Biochemist: Which surface of the target, a DUF5611 domain-containing protein from the Parcubacteria group, does this nanobody cover?
Target sequence: MQNDIREARPSTLGVAHMREEHRNAFASVVAEVGGFTFDQDSSTARLELGATEVVASAHSDDKHEFFKVTTRTKSEIRGVTADSEDILHPDRFRRVLEERKRRALATATGGT
Starting nanobody: EVQLVESGGGLVQAGGSLRLSCVASGIISDNNLLAWYRQPPGNERDWVATIYGGYENYADSVKGRFTVSRDNAKNTLYLQMNSLEPEDTATYYCWDGRRNIWGQGTLVTVSS

Predicted complex (target, then binder):
């Protein structure tokens, strides 16, 4: 999806449209934290470390723009456990994403 | 397989300037999330600057001195570094977040 004339117009409240500023904030945080594979088409970023996956995504609906961070941990006995958090502000999103990456890395290296 | 190759590093006196280049062997476009990182001797790799479409963001330590840019026709990412300080001494890496790949790095040494 490129910057065509319709996407260059000022942000309007509409279903399925995401403001350029929100997309840019998401991308910027992902790059700042690092280590993720970024998919611009779905506005998601993934980091897989052993049995743990951290997924970040940008969301927009009629009423809200937010970021979501989900940590999924696979267990042979109990399957997947998941912990999700919705975040409104990019600064908090960055801090949450950093912490979840840190925890995932600690788990992958045998924890403490 | 896409590769990134950095160049333009070297020895420079404090207050000087350098321009780093990162050439991709595959297509880069406005949809690629691209960034520069640096690793000071004996330290971890730190984020420096991000470019994504028309959006740019910079670490506080380099704002006003460094400029990230790209030439999509040449598949090249640039970092213009002005007013260099000894604390800017590091190996500089480019990163493509779409592919989660890194270049080999180019060394910048800033002497007093």
């Amino acid at each position: 999806m490129q910057n065509d004339i319709r996407e260059a117009r000022p942000s309007t409240l509409g279903v399925a449209h995401m403001r350029e500023e929100h997309r840019n904030a998401f991308a910027s945080v992902v790059a700042e934290v690092g280590g993720f594979t970024f998919d611009q088409d779905s506005s998601t970023a993934r980091l897989e470390l052993g049995a743990t996956e951290v997924v970040a995504s940008a969301h927009s609906d009629d009423k809200h723009e937010f970021f979501k961070v989900t940590t999924r941990t696979k267990s042979e006995i109990r399957g997947v456990t998941a912990d999700s958090e919705d975040i409104l502000h990019p600064d908090r999103f960055r801090r949450v994403l950093e912490e979840r990456k840190r925890r995932a890395l600690a788990t992958a290296t045998g924890g403490t | 397989e896409v590769q990134l190759v950095e160049s333009g590093g070297g020895l420079v006196q404090a207050g000087g300037s350098l321009r780093l280049s990162c050439v991709a062997s595959g297509i880069i476009s406005d949809n690629n999330l691209l960034a520069w990182y640096r690793q000071p001797p004996g330290n971890e790799r730190d984020w420096v600057a991000t470019i994504y479409g028309g959006y740019e963001n910079y670490a506080d330590s380099v704002k006003g001195r460094f400029t990230v840019s790209r030439d999509n026709a040449k598949n090249t990412l640039y970092l213009q570094m002005n007013s260099l300080e000894p604390e800017d001494t590091a190996t500089y890496y480019c990163w493509d977040g779409r592919r989660n790949i890194w270049g080999q790095g180019t060394l910048v040494t800033v002497s007093s």

Structural biologist: It covers one face of a helix, including target N24, A27, S28, V30, A31 and E32, then the loop from G34 to F36, the strand residues T37 and F38, and nearby Q40. Numbering runs sequentially along each chain, with no antibody scheme. All structures and effects on binding here are computed rather than measured, and may be mistaken. Each design is made from, and compared with, the best so far, which we call the template.

Biochemist: What happens with the nanobody mutations N31L in CDR1 and N100W in CDR3?

Structural biologist: The design ranks far lower. In the template, N31 lies against target Q40, and N100 against target F36 and T37. Leucine removes a polar amide and tryptophan adds considerable bulk. Either could be responsible, and the complex is too uncertain to show new contacts.

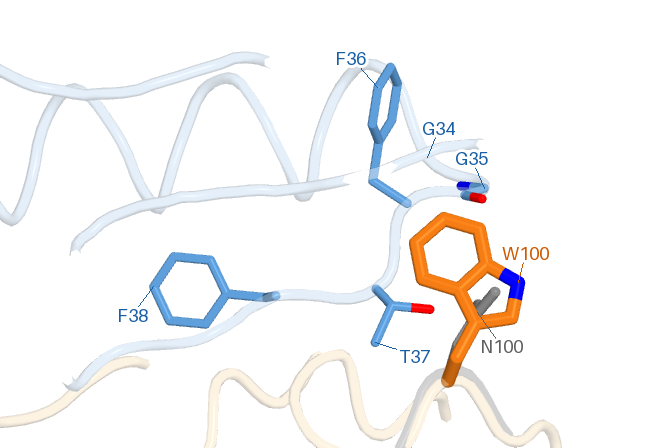
N100W laid onto the template's pose near target G34 to F38, with the old side chain gray, the new one orange and target residues blue. Only one of the repeated predictions is pictured each time, with dashes for its possible hydrogen bonds; the text goes by what most predictions agree on, which may be fewer bonds.

Biochemist: And L33I alone, in CDR1?

Structural biologist: It scores far below the template. L33 sits in a hydrophobic patch formed by target A27, V30, A31 and F38, and with isoleucine no reliable placement emerges. Isoleucine is the same size but branches closer to the backbone, so shape probably matters as well as hydrophobicity.

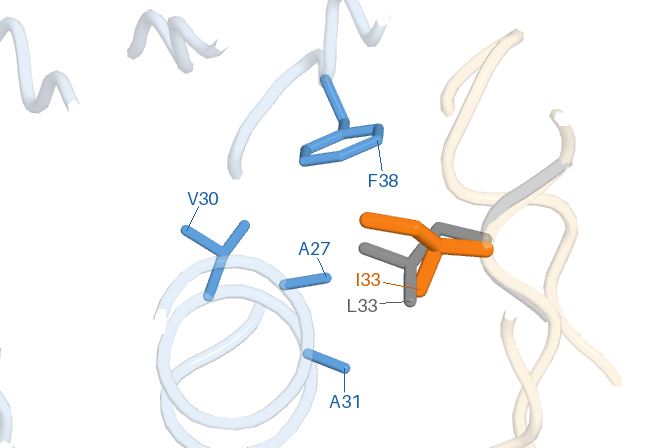
L33I laid onto the template's pose, with target A27, V30, A31 and F38.

Biochemist: How about R98K with N100T, both in CDR3?

Structural biologist: That pair is computed to be strongly unfavorable, and leaves the docking unresolved. R98 only grazes target T37 and F38, and lysine keeps its charge. Threonine puts a shorter, branched side chain where N100 meets F36 and T37, but the two effects cannot be separated.

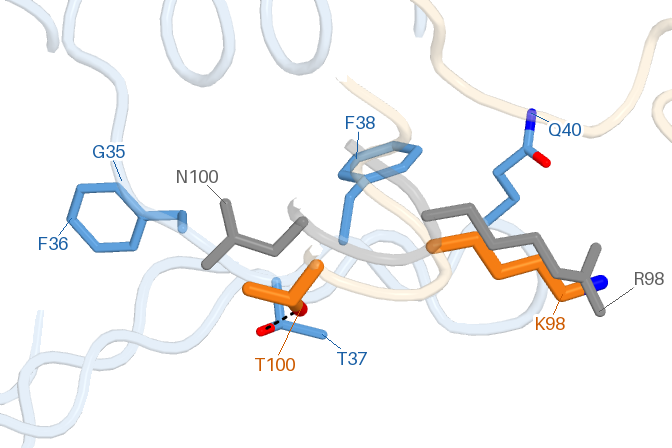
N100T and R98K with target G35 to F38 and Q40.

Biochemist: What does L33V do together with Y52H in CDR2?

Structural biologist: It comes out far behind in the prediction. V33 keeps target A27 and F38 but loses V30 and A31. Y52 lay against A27, F38 and Q40, whereas H52 touches A27 and hydrogen-bonds to N24. Elsewhere, nanobody N100 loses target F36, while the N31 backbone bonds to S42, W95 reaches F38 and R98 reaches Q40. Those gains apparently cannot make up for poorer coverage of the hydrophobic patch.

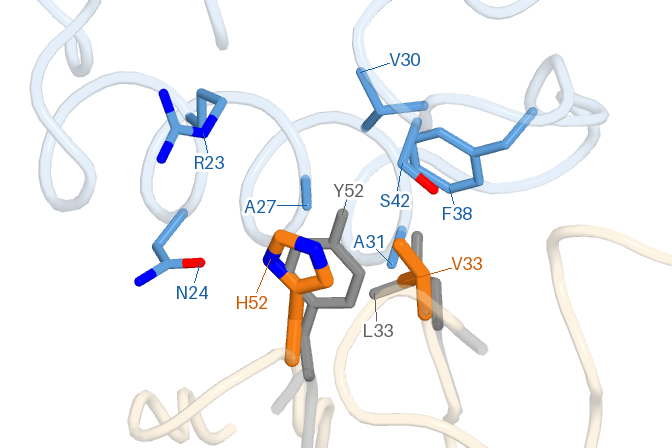
Y52H and L33V with target R23, N24, A27, V30, A31, F38 and S42.

Biochemist: Suppose L33Y is paired with Y55H in CDR2?

Structural biologist: The pair ranks far lower, with no dependable model of the complex. Tyrosine may crowd the patch that L33 fits, while histidine offers a smaller, more polar ring where Y55 rests against target N24 and S28.

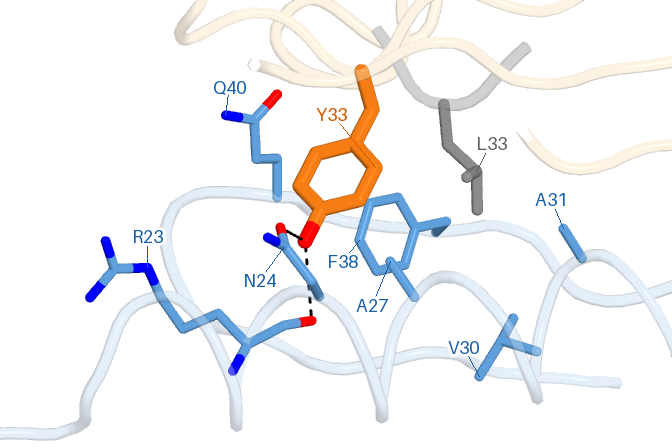
L33Y with target R23, N24, A27, V30, A31, F38 and Q40.

Biochemist: What about G97I and N100I in CDR3?

Structural biologist: They score well below the template, and the nanobody's position becomes uncertain. G97 makes a backbone-to-backbone hydrogen bond with target F38, an approach that a branched side chain could obstruct. N100I also removes the amide beside F36 and T37, so glycine's role is not isolated.

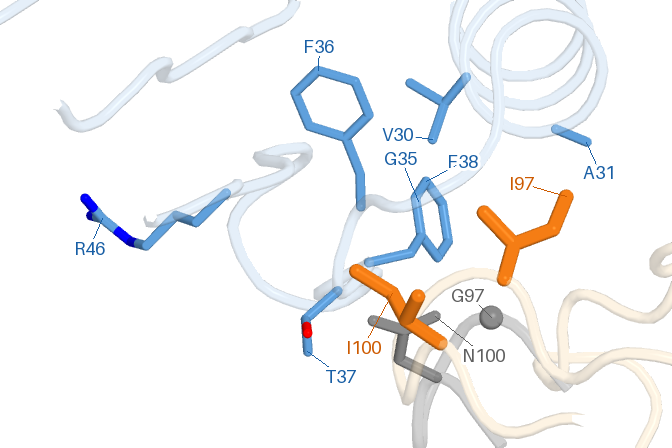
N100I and G97I laid onto the template's pose, with target V30, A31, G35 to F38 and R46.

Biochemist: And Y55F with R98I?

Structural biologist: The combination is computed to be highly unfavorable. Phenylalanine keeps the ring that meets target N24 and S28, and R98 only skims T37 and F38. Those contacts don't explain so large a drop, and no trustworthy arrangement shows new ones.

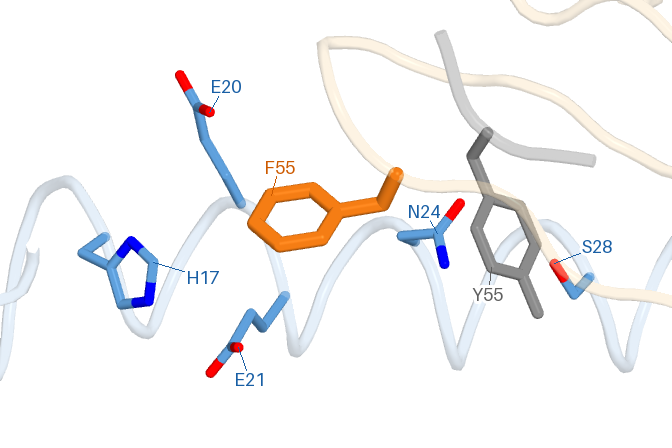
Y55F with target H17, E20, E21, N24 and S28.

Biochemist: How does Y52D fare by itself?

Structural biologist: It comes out far behind in the prediction, without a settled binding mode. Y52 spans target A27, F38 and Q40. Aspartate is much shorter and brings a charge to a largely nonpolar spot, so lost coverage and the cost of shedding water probably both count.

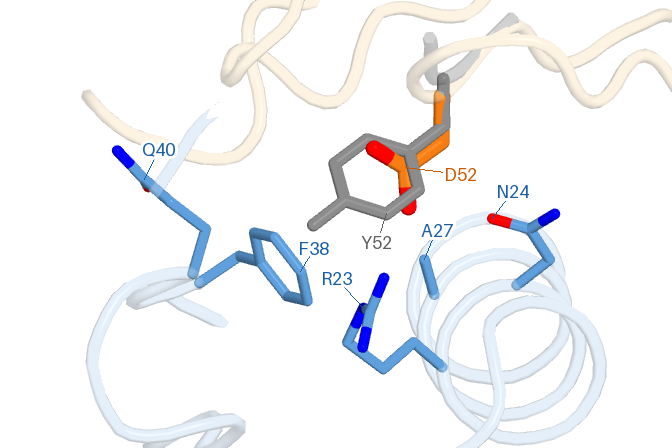
Y52D laid onto the template's pose, with target R23, N24, A27, F38 and Q40.

Biochemist: What if the only mutation is L33N?

Structural biologist: The design ranks much lower and cannot be placed reliably. Asparagine branches like leucine but is polar, and the side chains of target A27, V30, A31 and F38 offer it no hydrogen-bond partner. Taken with L33I, this suggests the patch needs both leucine's shape and its hydrophobicity.

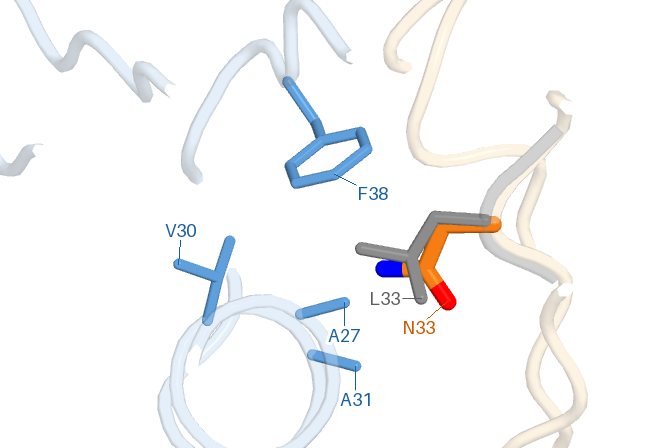
L33N laid onto the template's pose, with target A27, V30, A31 and F38.

Biochemist: And N100Q?

Structural biologist: It scores far below the template, with the interface left undefined. Glutamine keeps the amide but extends it by one carbon. The fit of N100 against target F36 and T37 therefore seems sensitive to length.

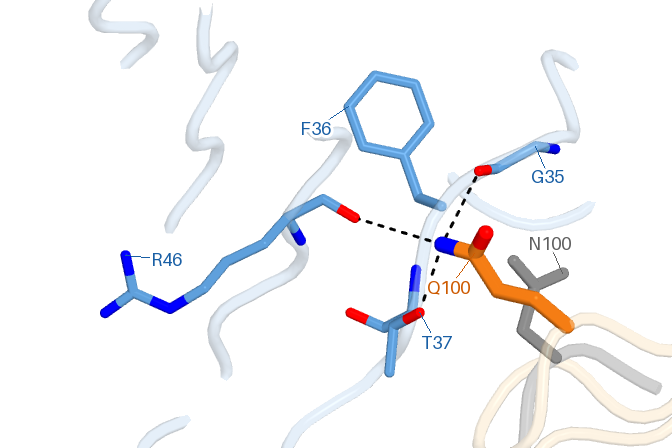
N100Q with target G35, F36, T37 and R46.

Biochemist: What do R98Y and N100P do together?

Structural biologist: They rank lower, though by less than the previous designs. Y98 brushes target T37 and F38 as arginine did, P100 keeps F36 and T37, and nanobody W95 gains contact with target G34. The contacts don't account for the decline, although proline's compact ring may fit the space while lacking asparagine's ability to hydrogen-bond.

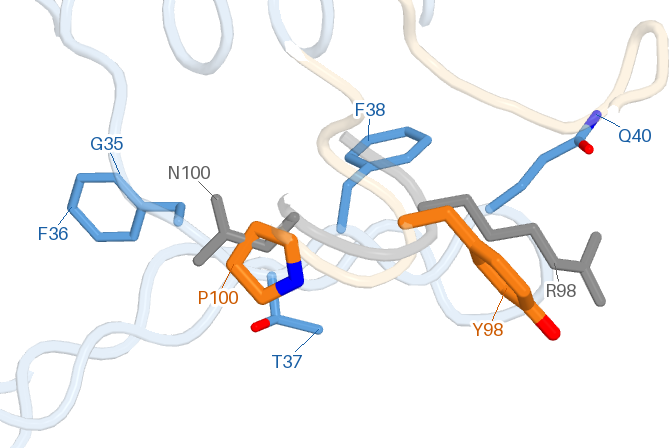
N100P and R98Y with target G35 to F38 and Q40.

Biochemist: How about L33K with Y55I?

Structural biologist: That design comes out a long way behind in the prediction, and its docking is unclear. Lysine would bring a charge into the nonpolar patch around target V30 and F38, and isoleucine removes the flat ring against N24 and S28. Either might be enough.

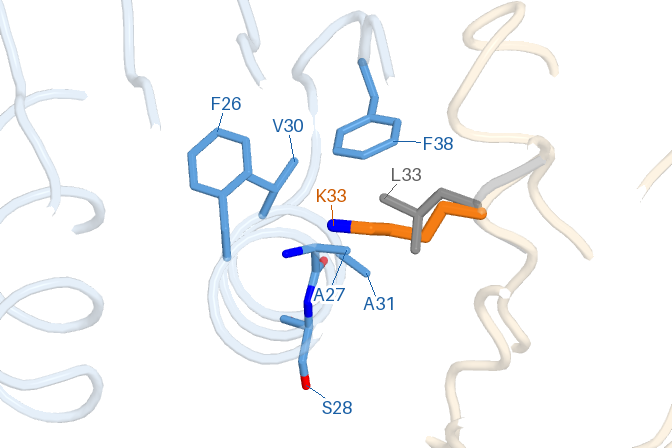
L33K laid onto the template's pose, with target F26, A27, S28, V30, A31 and F38.

Biochemist: And L33E with G97L?

Structural biologist: These are computed to be strongly unfavorable, again without a credible complex. Glutamate would face the same hydrophobic patch with a negative charge, while leucine adds bulk where the G97 backbone bonds to target F38. Both mutations could disturb the area around that phenylalanine.

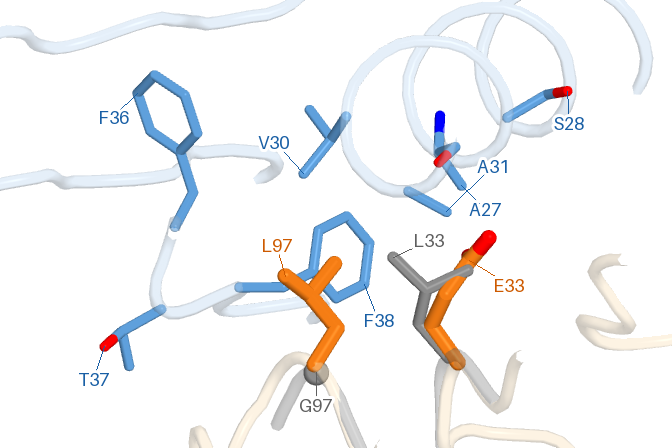
L33E and G97L laid onto the template's pose, with target A27, S28, V30, A31 and F36 to F38.

Biochemist: What does Y55T do alone?

Structural biologist: It ranks far lower, and no firm placement results. Threonine retains a hydroxyl but has neither the reach nor the broad face of Y55. The ring is probably what matters against target N24 and S28.

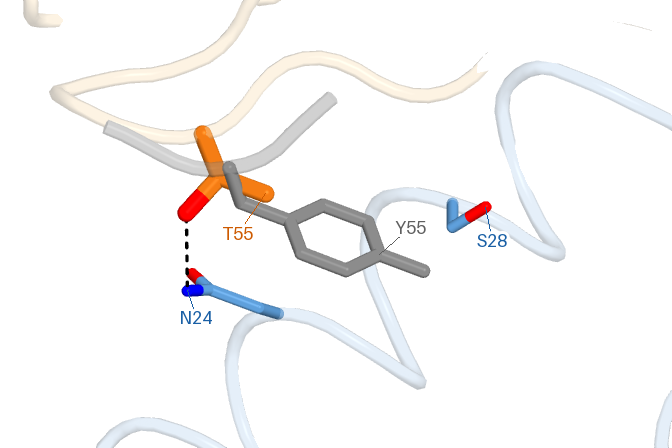
Y55T with target N24 and S28.

Biochemist: What about Y55F with R99Y in CDR3?

Structural biologist: This design scores above the template and replaces it, so both mutations carry forward. F55 still rests against target N24 and S28, showing that the modelled contact survives without the hydroxyl. Neither arginine nor tyrosine at 99 touches the target steadily, so the contacts don't explain the gain, and neither mutation can take sole credit. Since Y55F also appeared with R98I, that earlier drop probably owes more to R98I or to the pairing.

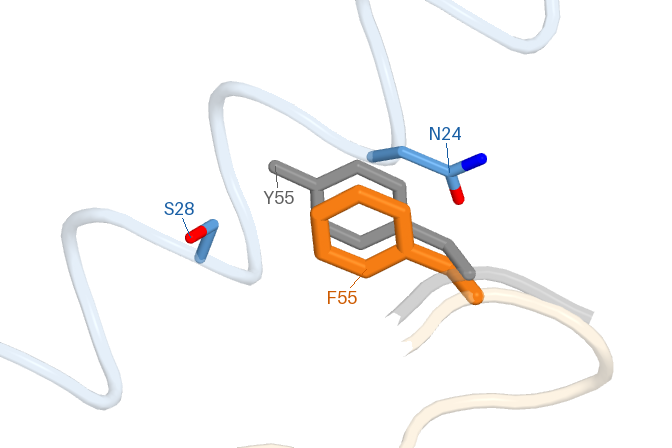
Y55F with target N24 and S28.

Biochemist: On that template, what do T50H and Y52Q do in CDR2?

Structural biologist: They come out far behind in the prediction. H50 keeps threonine's contact with target A31 and adds a hydrogen bond to S28. Q52 touches F38 and hydrogen-bonds to Q40, but gives up A27. Meanwhile nanobody L33 loses target V30, F55 loses S28, and N57 loses its hydrogen bond to S28. The larger histidine may displace its neighbors, though the missing ring at 52 could matter as much.

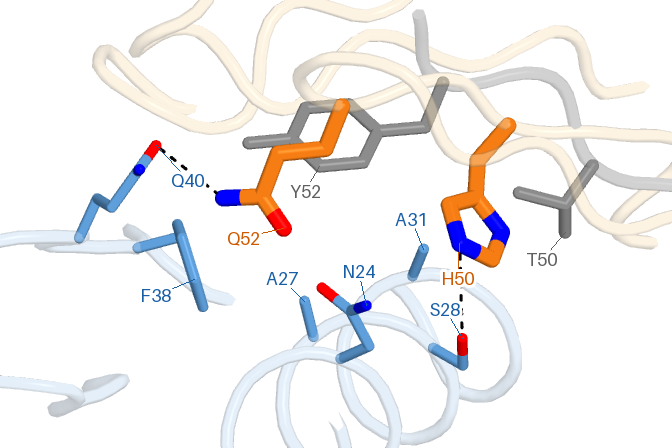
Y52Q and T50H with target N24, A27, S28, A31, F38 and Q40.

Biochemist: And G97L with Y99S?

Structural biologist: The design scores far below the template, with no convincing orientation. Leucine may hinder the backbone bond from position 97 to target F38, which would fit the other designs that replace this glycine. Y99 has no steady target contact, but an indirect effect of serine on the loop remains possible.

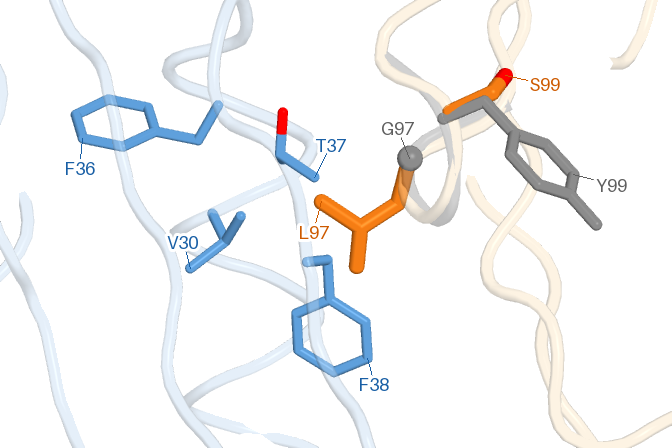
G97L and Y99S laid onto the template's pose, with target V30, F36, T37 and F38.

Biochemist: What happens with G54S in CDR2?

Structural biologist: It is computed to be favorable, and joins Y55F and R99Y in the template. G54 has no steady contact with the target, whereas S54 just reaches target E20. A small hydroxyl suits that polar edge, and serine may also make the loop less flexible. So light a contact leaves the reason uncertain.

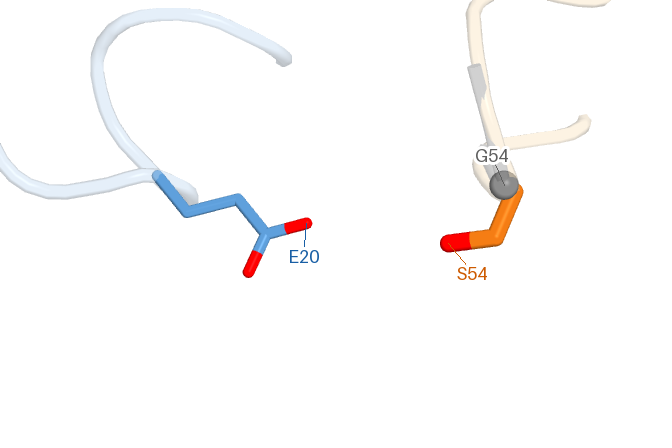
G54S with target E20.

Biochemist: And N31D with Y52Q?

Structural biologist: The pair ranks far lower, and the complex becomes too uncertain to read. In the current template, N31 and Y52 each lie against target Q40 and hydrogen-bond to it. Aspartate replaces a neutral amide with a charge that cannot donate a hydrogen bond, and glutamine removes the ring covering A27 and F38. Their shares of the drop are unknown.

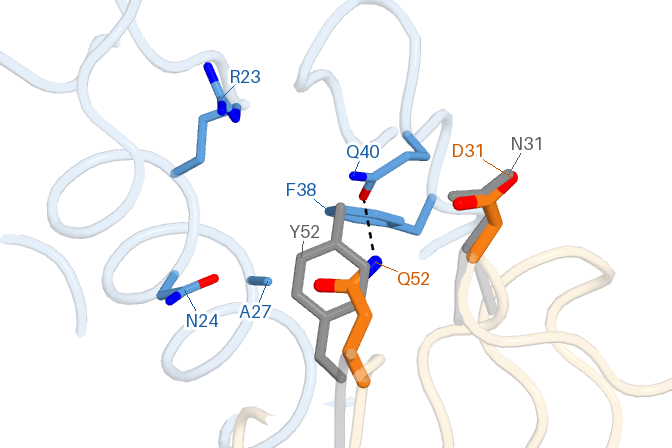
Y52Q and N31D with target R23, N24, A27, F38 and Q40.

Biochemist: Which design is best overall?

Structural biologist: The one carrying G54S, Y55F and R99Y. It ranks far higher than the start, and its interface is predicted with confidence.
Final nanobody: EVQLVESGGGLVQAGGSLRLSCVASGIISDNNLLAWYRQPPGNERDWVATIYGSFENYADSVKGRFTVSRDNAKNTLYLQMNSLEPEDTATYYCWDGRYNIWGQGTLVTVSS

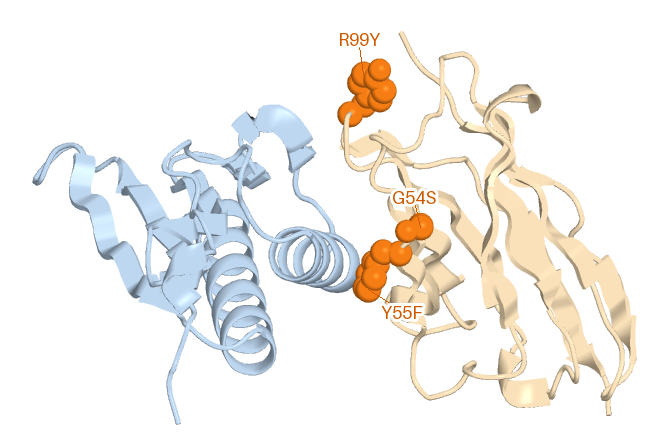
The whole final complex, with the target pale blue, the nanobody pale orange and side chains that differ from the start as orange spheres.

Biochemist: So what does this target want from a binder?

Structural biologist: The predictions favor a closely fitted hydrophobic center: nanobody L33 against target A27, V30, A31 and F38, with Y52 alongside covering A27 and F38. Nanobody T50 and W95 also meet target A31, while in the framework Y37 bonds to the A31 backbone and W47 lies against E32. Position 55 appears to need a six-membered aromatic ring against target N24 and S28.

Around that center, they favor neutral polar side chains: N31 and Y52 bonding to target Q40, N57 to S28, and N100 to the G35 backbone while lying against F36 and T37. Glycine at 97 is worth keeping for its backbone bond to F38, as is arginine at 98, though neither is changed alone. Serine is preferred to glycine at 54, and tyrosine at 99 is supported only together with F55.

The changes to avoid, on these predictions, are a different shape or polarity at 33, loss of the ring at 52 or 55, a longer side chain at 100, and probably added bulk at 50 or 97. Even conservative mutations in the established contacts can be costly, and the computed gains come from the edges of the interface.